Student: The target, a Brevibacillus response regulator, presents exposed hydrophobic side chains bordered by both acidic and basic ones. How does a nanobody cover such mixed chemistry?

Target: MVKAILIDDERLALLHLKNMLEQVNLDVEVIGTFTDPLAAMHAVIEQKPDVVFADIYMPGIDGLEMGRQLKATAPEIEIVFVTGDERFVMDAFELQAFDYMMKPLGLGRLQKTMARLKKKAGPGEPNDSTATNSDCKSIHRAL

Starting nanobody: DVQLVESGGGLVQPGGSLRLSCAASESLSSIDMVAWYRQGPGEQRELVAVILDSGIAGYADSVKGRFTISRDNAKNMVYLLMSNLRPEDTAVYYCNRDSFGPWGQGTQVTVSS

Backbone model:
Amino acid sequence: MVKAILIDDERLALLHLKNMLEQVNLDVEVIGTFTDPLAAMHAVIEQKPDVVFADIYMPGIDGLEMGRQLKATAPEIEIVFVTGDERFVMDAFELQAFDYMMKPLGLGRLQKTMARLKKKAGPGEPNDSTATNSDCKSIHRAL
Amino acid sequence: DVQLVESGGGLVQPGGSLRLSCAASESLSSIDMVAWYRQGPGEQRELVAVILDSGIAGYADSVKGRFTISRDNAKNMVYLLMSNLRPEDTAVYYCNRDSFGPWGQGTQVTVSS
């Protein structure tokens, strides 16, 4: 079961994304939705979801800066940006976002992302890390 | 893991063009983001361009308007078309799916008169 937190200052966007995640039927549990990025960061650190879905444009701290802070403090948590603006794909890649998705979000696009995420998080992933958890290189894609 | 192998570098005159290739060992459709990086002599590796499976692309300011990244999922290829090349574009070019590696051998581009 993949645990997700959704962050978007627009409540209707949160409801839409939640409904789409439930439709893909990928064993996803939305454990929180937030319109305030600071409240969201507190919840992410406390609840330790597997993935955060975040818009980039939000009042206060933007989603890119929030993503950088989460990667610095909890690098095991994956970040997927869902945004109406394609101009930040370089920044998202540099902070090692798991994915970058454009609004309006397609169900098939979301299914691909969730399948990749489930594979990475799966218990069948070999403990072939060459075994140093101290090697905090953040998450690299296995596929 | 998907492995990415770079090719297509060479020696070119200023103003010239080259197309770099990045061949994936498995289906590229399972990889959402692929990027080109470069590392010039004595410099840090820098991100040059990124392309998503959707075809959305981003570029560093230093290459915007001169370089074009593209992908062909049917051929498992990502390309970097470099036009109007300048001596400062001289570097080893790498393709990768993330920022940390592992890095391939890269492909050398040398822009010299």

Tutor: It lays framework and CDR residues over target Val89, Met90 and Phe93, and pairs aspartates with target Arg109 and Lys112. Numbering is sequential along each chain, not by an antibody scheme. All structures and outcomes here are computed predictions, untested by experiment.

Student: What does G58L do to binding?

Tutor: It is predicted to impair it severely. Binder Gly58 in CDR2 just grazes target Val89 and Met90, and with leucine no reliable pose emerges. There is probably little room for a bulky side chain.

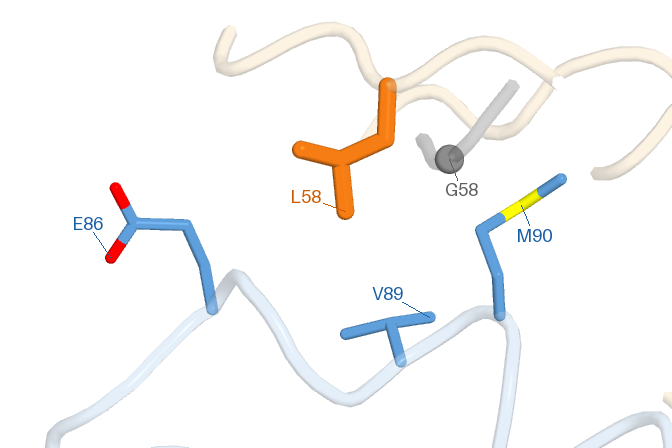
G58L near target Glu86, Val89 and Met90, with the old residue gray, the new one orange and the target's residues blue. Each close-up shows one of several predicted models, with close polar atoms joined by dashes; only those that persist from model to model count as bonds in the text.

Student: Which way does I56S move binding?

Tutor: Sharply downward, in the prediction. Binder Ile56 in CDR2 rests against target Met102, and the serine variant has no dependable placement. A small polar group likely cannot replace that hydrophobic cover.

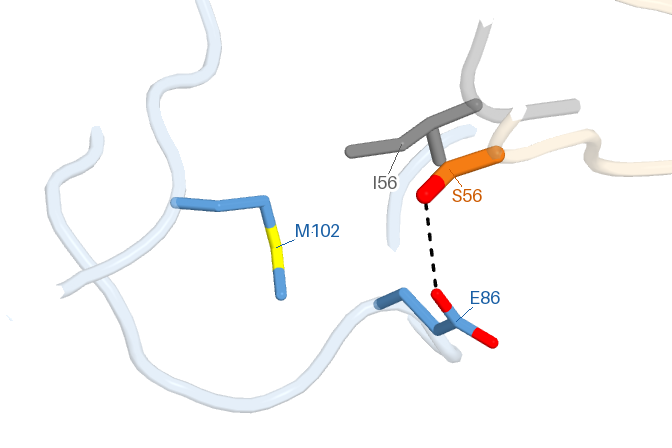
I56S beside target Glu86 and Met102.

Student: Is V50M enhancing, neutral or detrimental?

Tutor: Strongly detrimental, as modelled. Binder Val50 in CDR2 sits on target Met90 and Phe93. Methionine leaves the pose uncertain, perhaps because it is too long for this spot despite being hydrophobic.

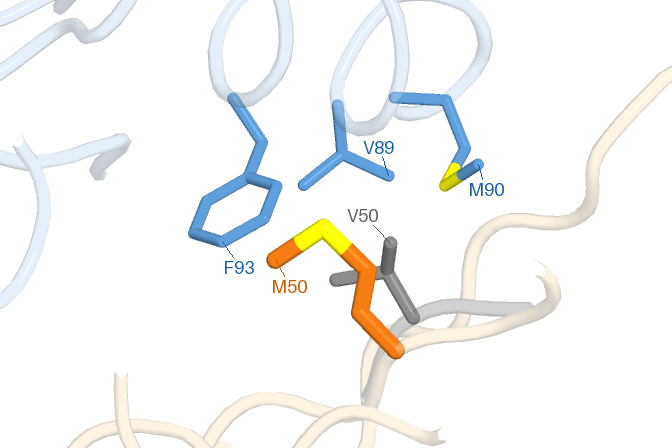
V50M with target Val89, Met90 and Phe93.

Student: Is the effect of I56L+R97D positive, negative or null?

Tutor: Positive for predicted affinity, so this variant becomes the parent sequence. Binder Leu56 keeps target Met102 and also reaches Val89 and Tyr100. In CDR3, Arg97 brushes target Phe93 and Arg141, while Asp97 brushes only Phe93. Binder Asp32 gains a salt bridge to target Arg116, binder Ser54 meets target Arg109, and binder Val50 replaces Leu52 against target Val89. Broader packing may help, but this variant cannot separate the two swaps.

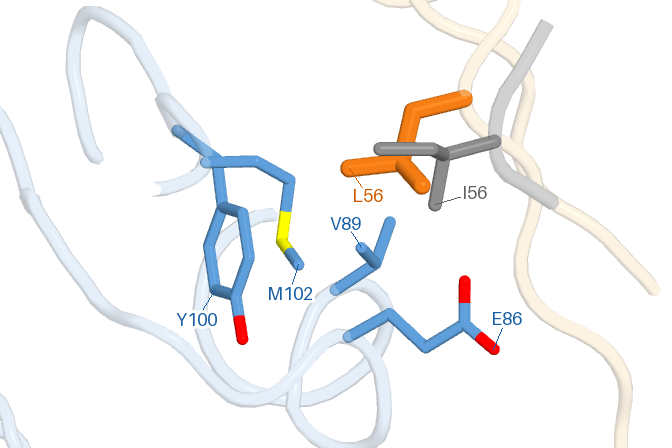
I56L with target Glu86, Val89, Tyr100 and Met102.

Student: Would V50Y+D97T beat the parent sequence?

Tutor: Probably not; it is predicted to fall far short. Binder Val50 nestles among target Val89, Met90 and Phe93, whereas binder Asp97 hardly contacts Phe93. The variant has no trustworthy pose. Crowding by tyrosine would echo V50M, though threonine may contribute.

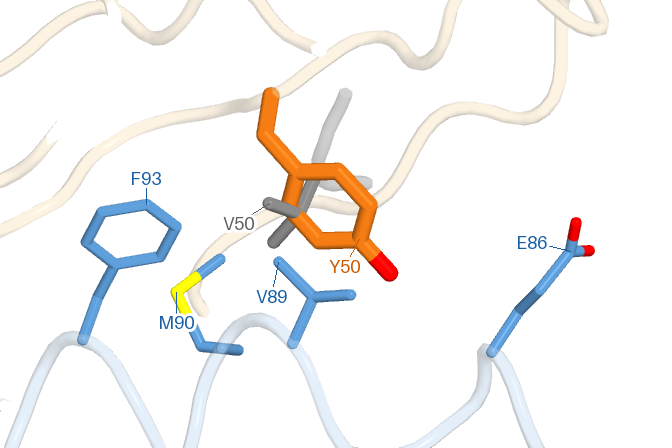
V50Y with target Glu86, Val89, Met90 and Phe93.

Student: Is the D32P variant a tighter or looser binder?

Tutor: Neither; computed affinity is about level, and the parent sequence stays. Binder Asp32 in CDR1 pairs with target Arg116 but lies near target Asp99, a like charge. Proline still leans on Arg116, and binder Met33 picks up target Ala97. Losing an attraction and a repulsion together may cancel out.

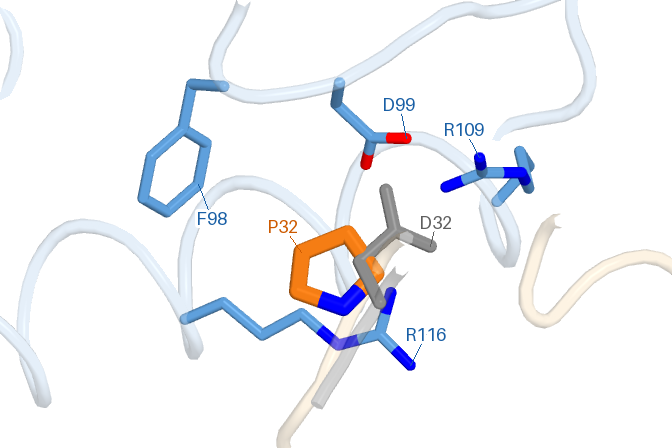
D32P with target Phe98, Asp99, Arg109 and Arg116.

Student: What does F100S do to binding?

Tutor: It enhances predicted binding and joins the parent sequence. Binder Phe100 in CDR3 lies against target Gln96, whereas serine hydrogen-bonds to it. Binder Tyr37, in the framework, also gains a hydrogen bond to target Glu94. A small hydroxyl seems to suit this polar edge better than a ring.

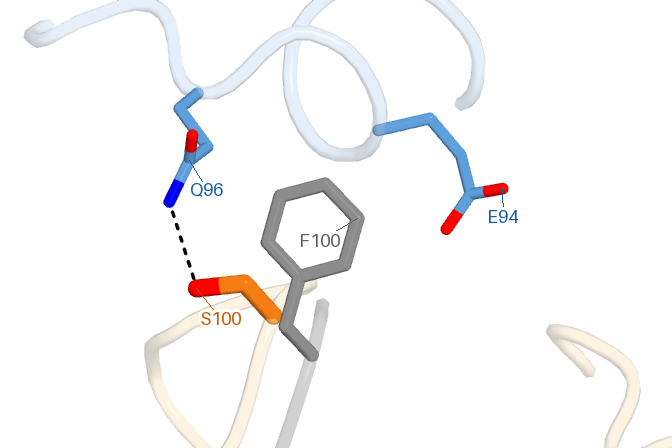
F100S with target Glu94 and Gln96.

Student: In which direction does S99D+S100L take binding?

Tutor: Downward, as modelled. Binder Ser99 hydrogen-bonds to the backbone of target Phe93 and Glu94, and binder Ser100 to target Gln96. Both replacements merely skim Gln96, and binder Tyr37 and Asp98 lose their hydrogen bonds too. The polar network appears to unravel.

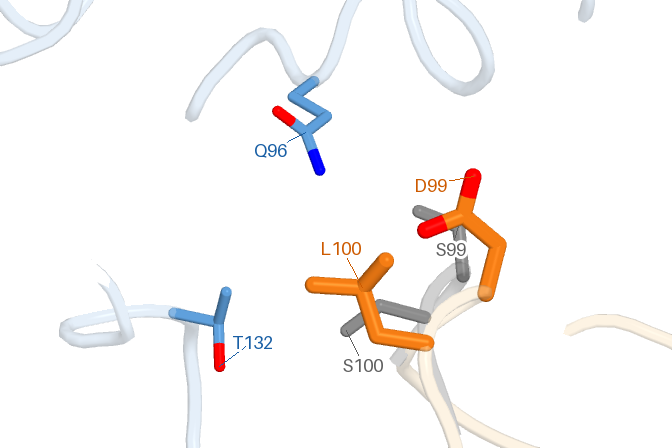
S99D+S100L with target Gln96 and Thr132, the old binder overlaid on the new pose.

Student: How would you classify G58S+S99T?

Tutor: Detrimental to predicted affinity. Binder Ser58 packs against target Val89 and Met90 more than glycine does, but binder Thr99 trades the backbone hydrogen bonds for one to target Gln96. Binder Tyr37 and Ser100 lose theirs. The added contacts apparently do not compensate, though either swap could be responsible.

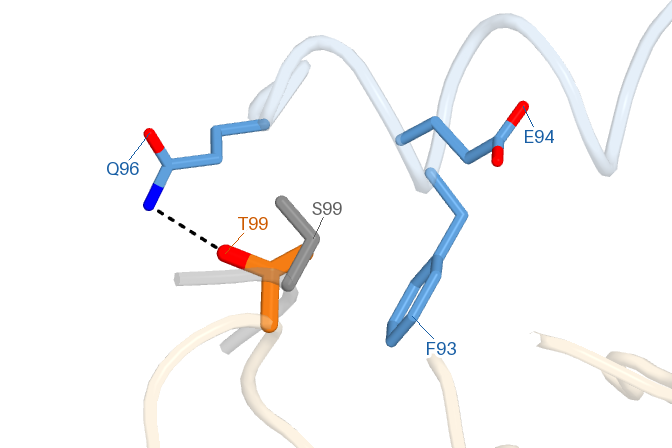
S99T with target Phe93, Glu94 and Gln96.

Student: Is D32K+S54Q positive, negative or null?

Tutor: Strongly negative, by prediction. Binder Lys32 forfeits aspartate's salt bridges to target Arg109 and Arg116 and brings a positive charge beside them. Binder Gln54 hydrogen-bonds to target Arg109, which serine only rests against, and to the backbone of target Tyr100. Since proline is tolerated at 32, repulsion is a likelier cause than the missing bridges alone, but glutamine may share the blame.

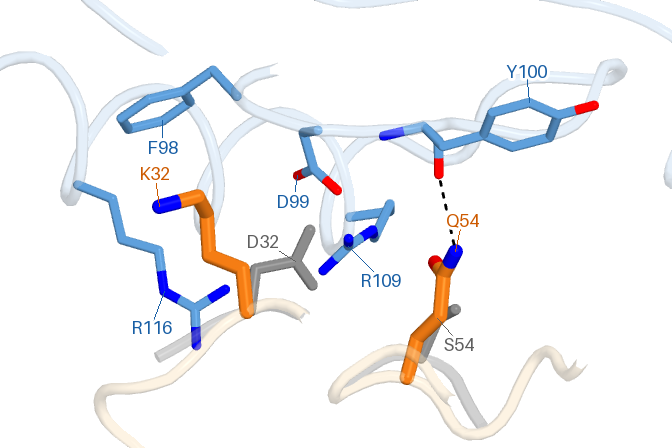
D32K+S54Q with target Phe98, Asp99, Tyr100, Arg109 and Arg116.

Student: If built, would D53N+D98N outdo the parent sequence?

Tutor: It is expected to fall well short. Binder Asp53 in CDR2 forms salt bridges with target Lys112 and Arg116, while asparagine holds no lasting contact. In CDR3, Asn98 loses aspartate's hydrogen bond to target Gln96. Similar shape seems not to substitute for charge.

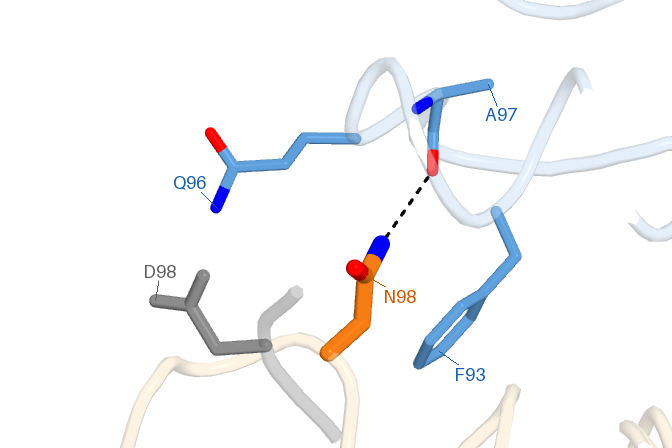
D98N with target Phe93, Gln96 and Ala97.

Student: Is D53Q+N96S tighter or looser?

Tutor: Looser, as computed. Binder Gln53 also loses both salt bridges, and binder Ser100 loses its bond to target Gln96. Binder position 96 only grazes target Phe93 either way, so the lost charge is the likelier explanation.

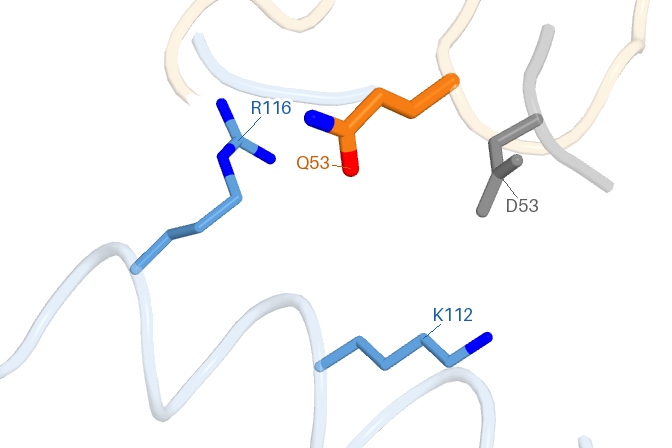
D53Q with target Lys112 and Arg116.

Student: What does D53N do alone?

Tutor: It impairs predicted binding. The bridges to target Lys112 and Arg116 vanish with no contact changes elsewhere, which points to the value of the binder's carboxylate. The drop is smaller than with D53N+D98N, suggesting that binder Asp98 matters too.

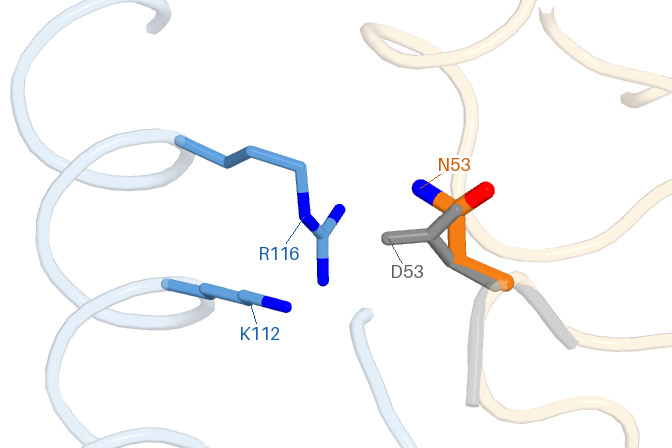
D53N with target Lys112 and Arg116.

Student: Which way does binding go with D32F+M33Q?

Tutor: Downward, in the model. Binder Phe32 lies against target Asp99 and Arg116 but cannot form salt bridges. In CDR1, Met33 covers target Phe93, Asp99 and Tyr100, while glutamine keeps only Phe93. The pose shifts, and either loss could contribute.

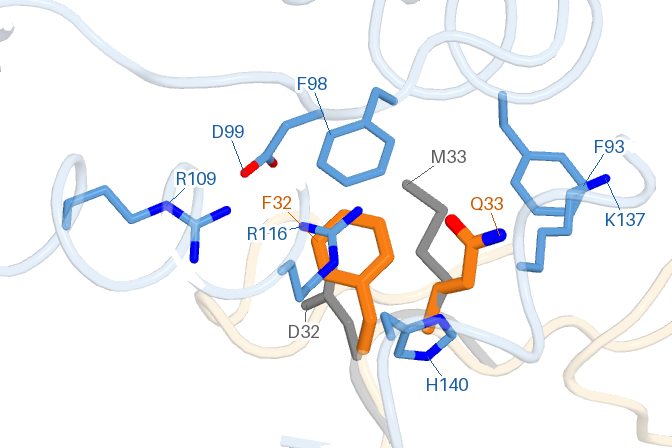
D32F+M33Q with target Phe93, Asp99, Arg109 and Arg116, the old binder overlaid on the new pose.

Student: Is L52F enhancing, neutral or detrimental?

Tutor: Strongly detrimental to predicted affinity. Binder Leu52 in CDR2 touches target Tyr100, and phenylalanine adds target Val89 and Asp99. Yet binder Met33 loses target Asp99, and binder Tyr37 and Ser99 lose contacts with target Glu94. The ring may wedge the rest of the interface out of place.

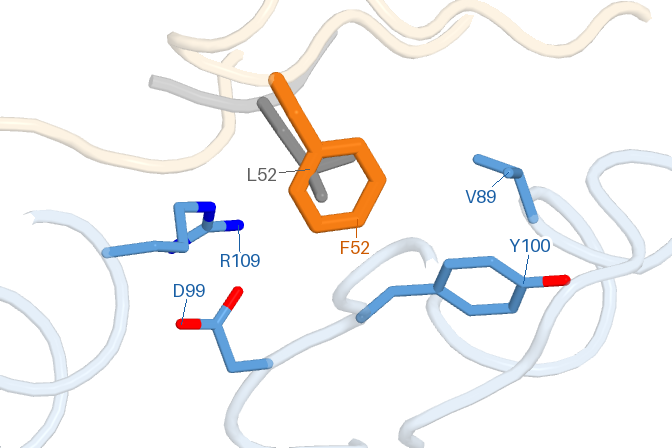
L52F with target Val89, Asp99, Tyr100 and Arg109.

Student: Is S54I+Y59W positive, negative or null?

Tutor: Strongly negative, as computed. In CDR2, position 54 still rests on target Arg109, and position 59 still only brushes target Met90. The contacts do not explain this drop.

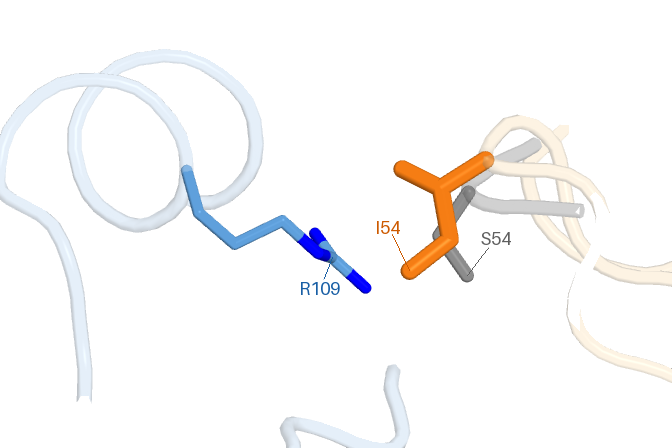
S54I with target Arg109, the old binder overlaid on the new pose.

Student: Would D53S+L56K beat the parent sequence?

Tutor: Probably not; it is predicted to trail far behind. Binder Ser53 trades two salt bridges for a hydrogen bond to target Arg109. Binder Lys56 leaves target Val89, Tyr100 and Met102 for Glu86. Losing both charge pairing and hydrophobic cover is the likely cause.

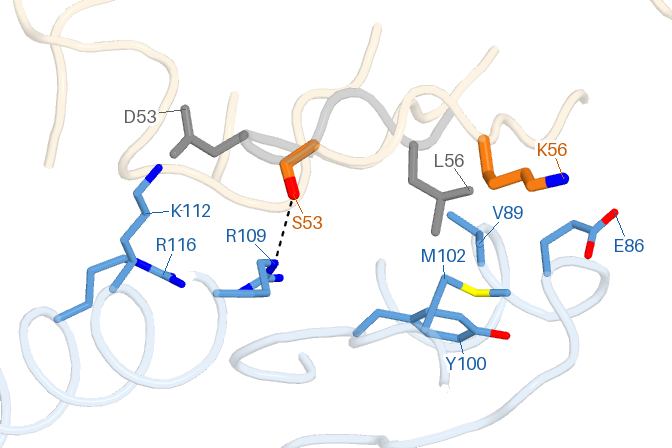
D53S+L56K with target Glu86, Val89, Tyr100, Met102, Arg109, Lys112 and Arg116.

Student: Is the D97R variant tighter or looser?

Tutor: Looser, by prediction. Either binder residue scarcely reaches target Phe93, but with arginine, binder Tyr37 loses its hydrogen bond to target Glu94. This reversal suggests that Asp97 helps in its own right, perhaps indirectly.

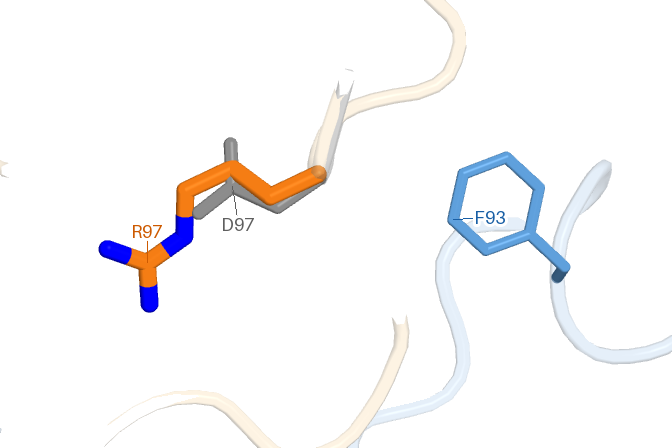
D97R with target Phe93.

Student: Which design comes out best overall?

Tutor: The one carrying I56L+R97D+F100S. It is predicted to bind far better than the starting nanobody, with a confidently modelled interface.

Final nanobody: DVQLVESGGGLVQPGGSLRLSCAASESLSSIDMVAWYRQGPGEQRELVAVILDSGLAGYADSVKGRFTISRDNAKNMVYLLMSNLRPEDTAVYYCNDDSSGPWGQGTQVTVSS

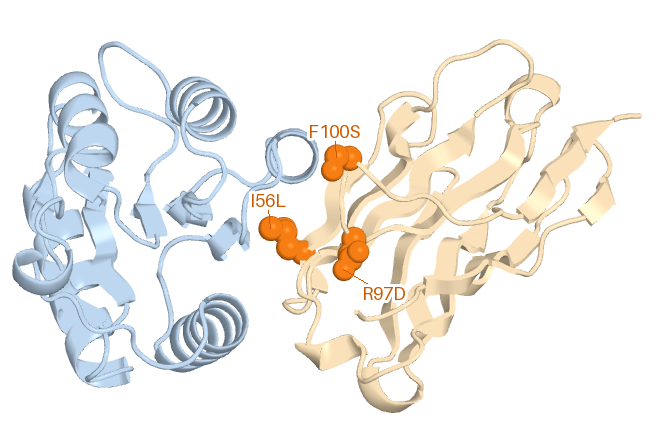
The final complex, with the target pale blue, the binder pale orange and the side chains changed by I56L+R97D+F100S as orange spheres.

Student: So what does this target want from a binder?

Tutor: The predictions favor moderately sized hydrophobic side chains, binder Met33, Val50, Leu52 and Leu56, over target Val89, Met90, Phe93, Tyr100 and Met102, alongside framework Tyr37 and Leu47. They favor an acid at binder 53 facing target Lys112 and Arg116, while binder 32 accepts aspartate or proline. In CDR3, they prefer aspartate to arginine at 97, and small polar Asp98, Ser99 and Ser100 to hydrogen-bond with target Gln96 and the nearby backbone. They argue against extra bulk at binder 50, 52 and 58, a polar residue at 56, a neutral one at 53 and, less certainly, a positive charge at 32.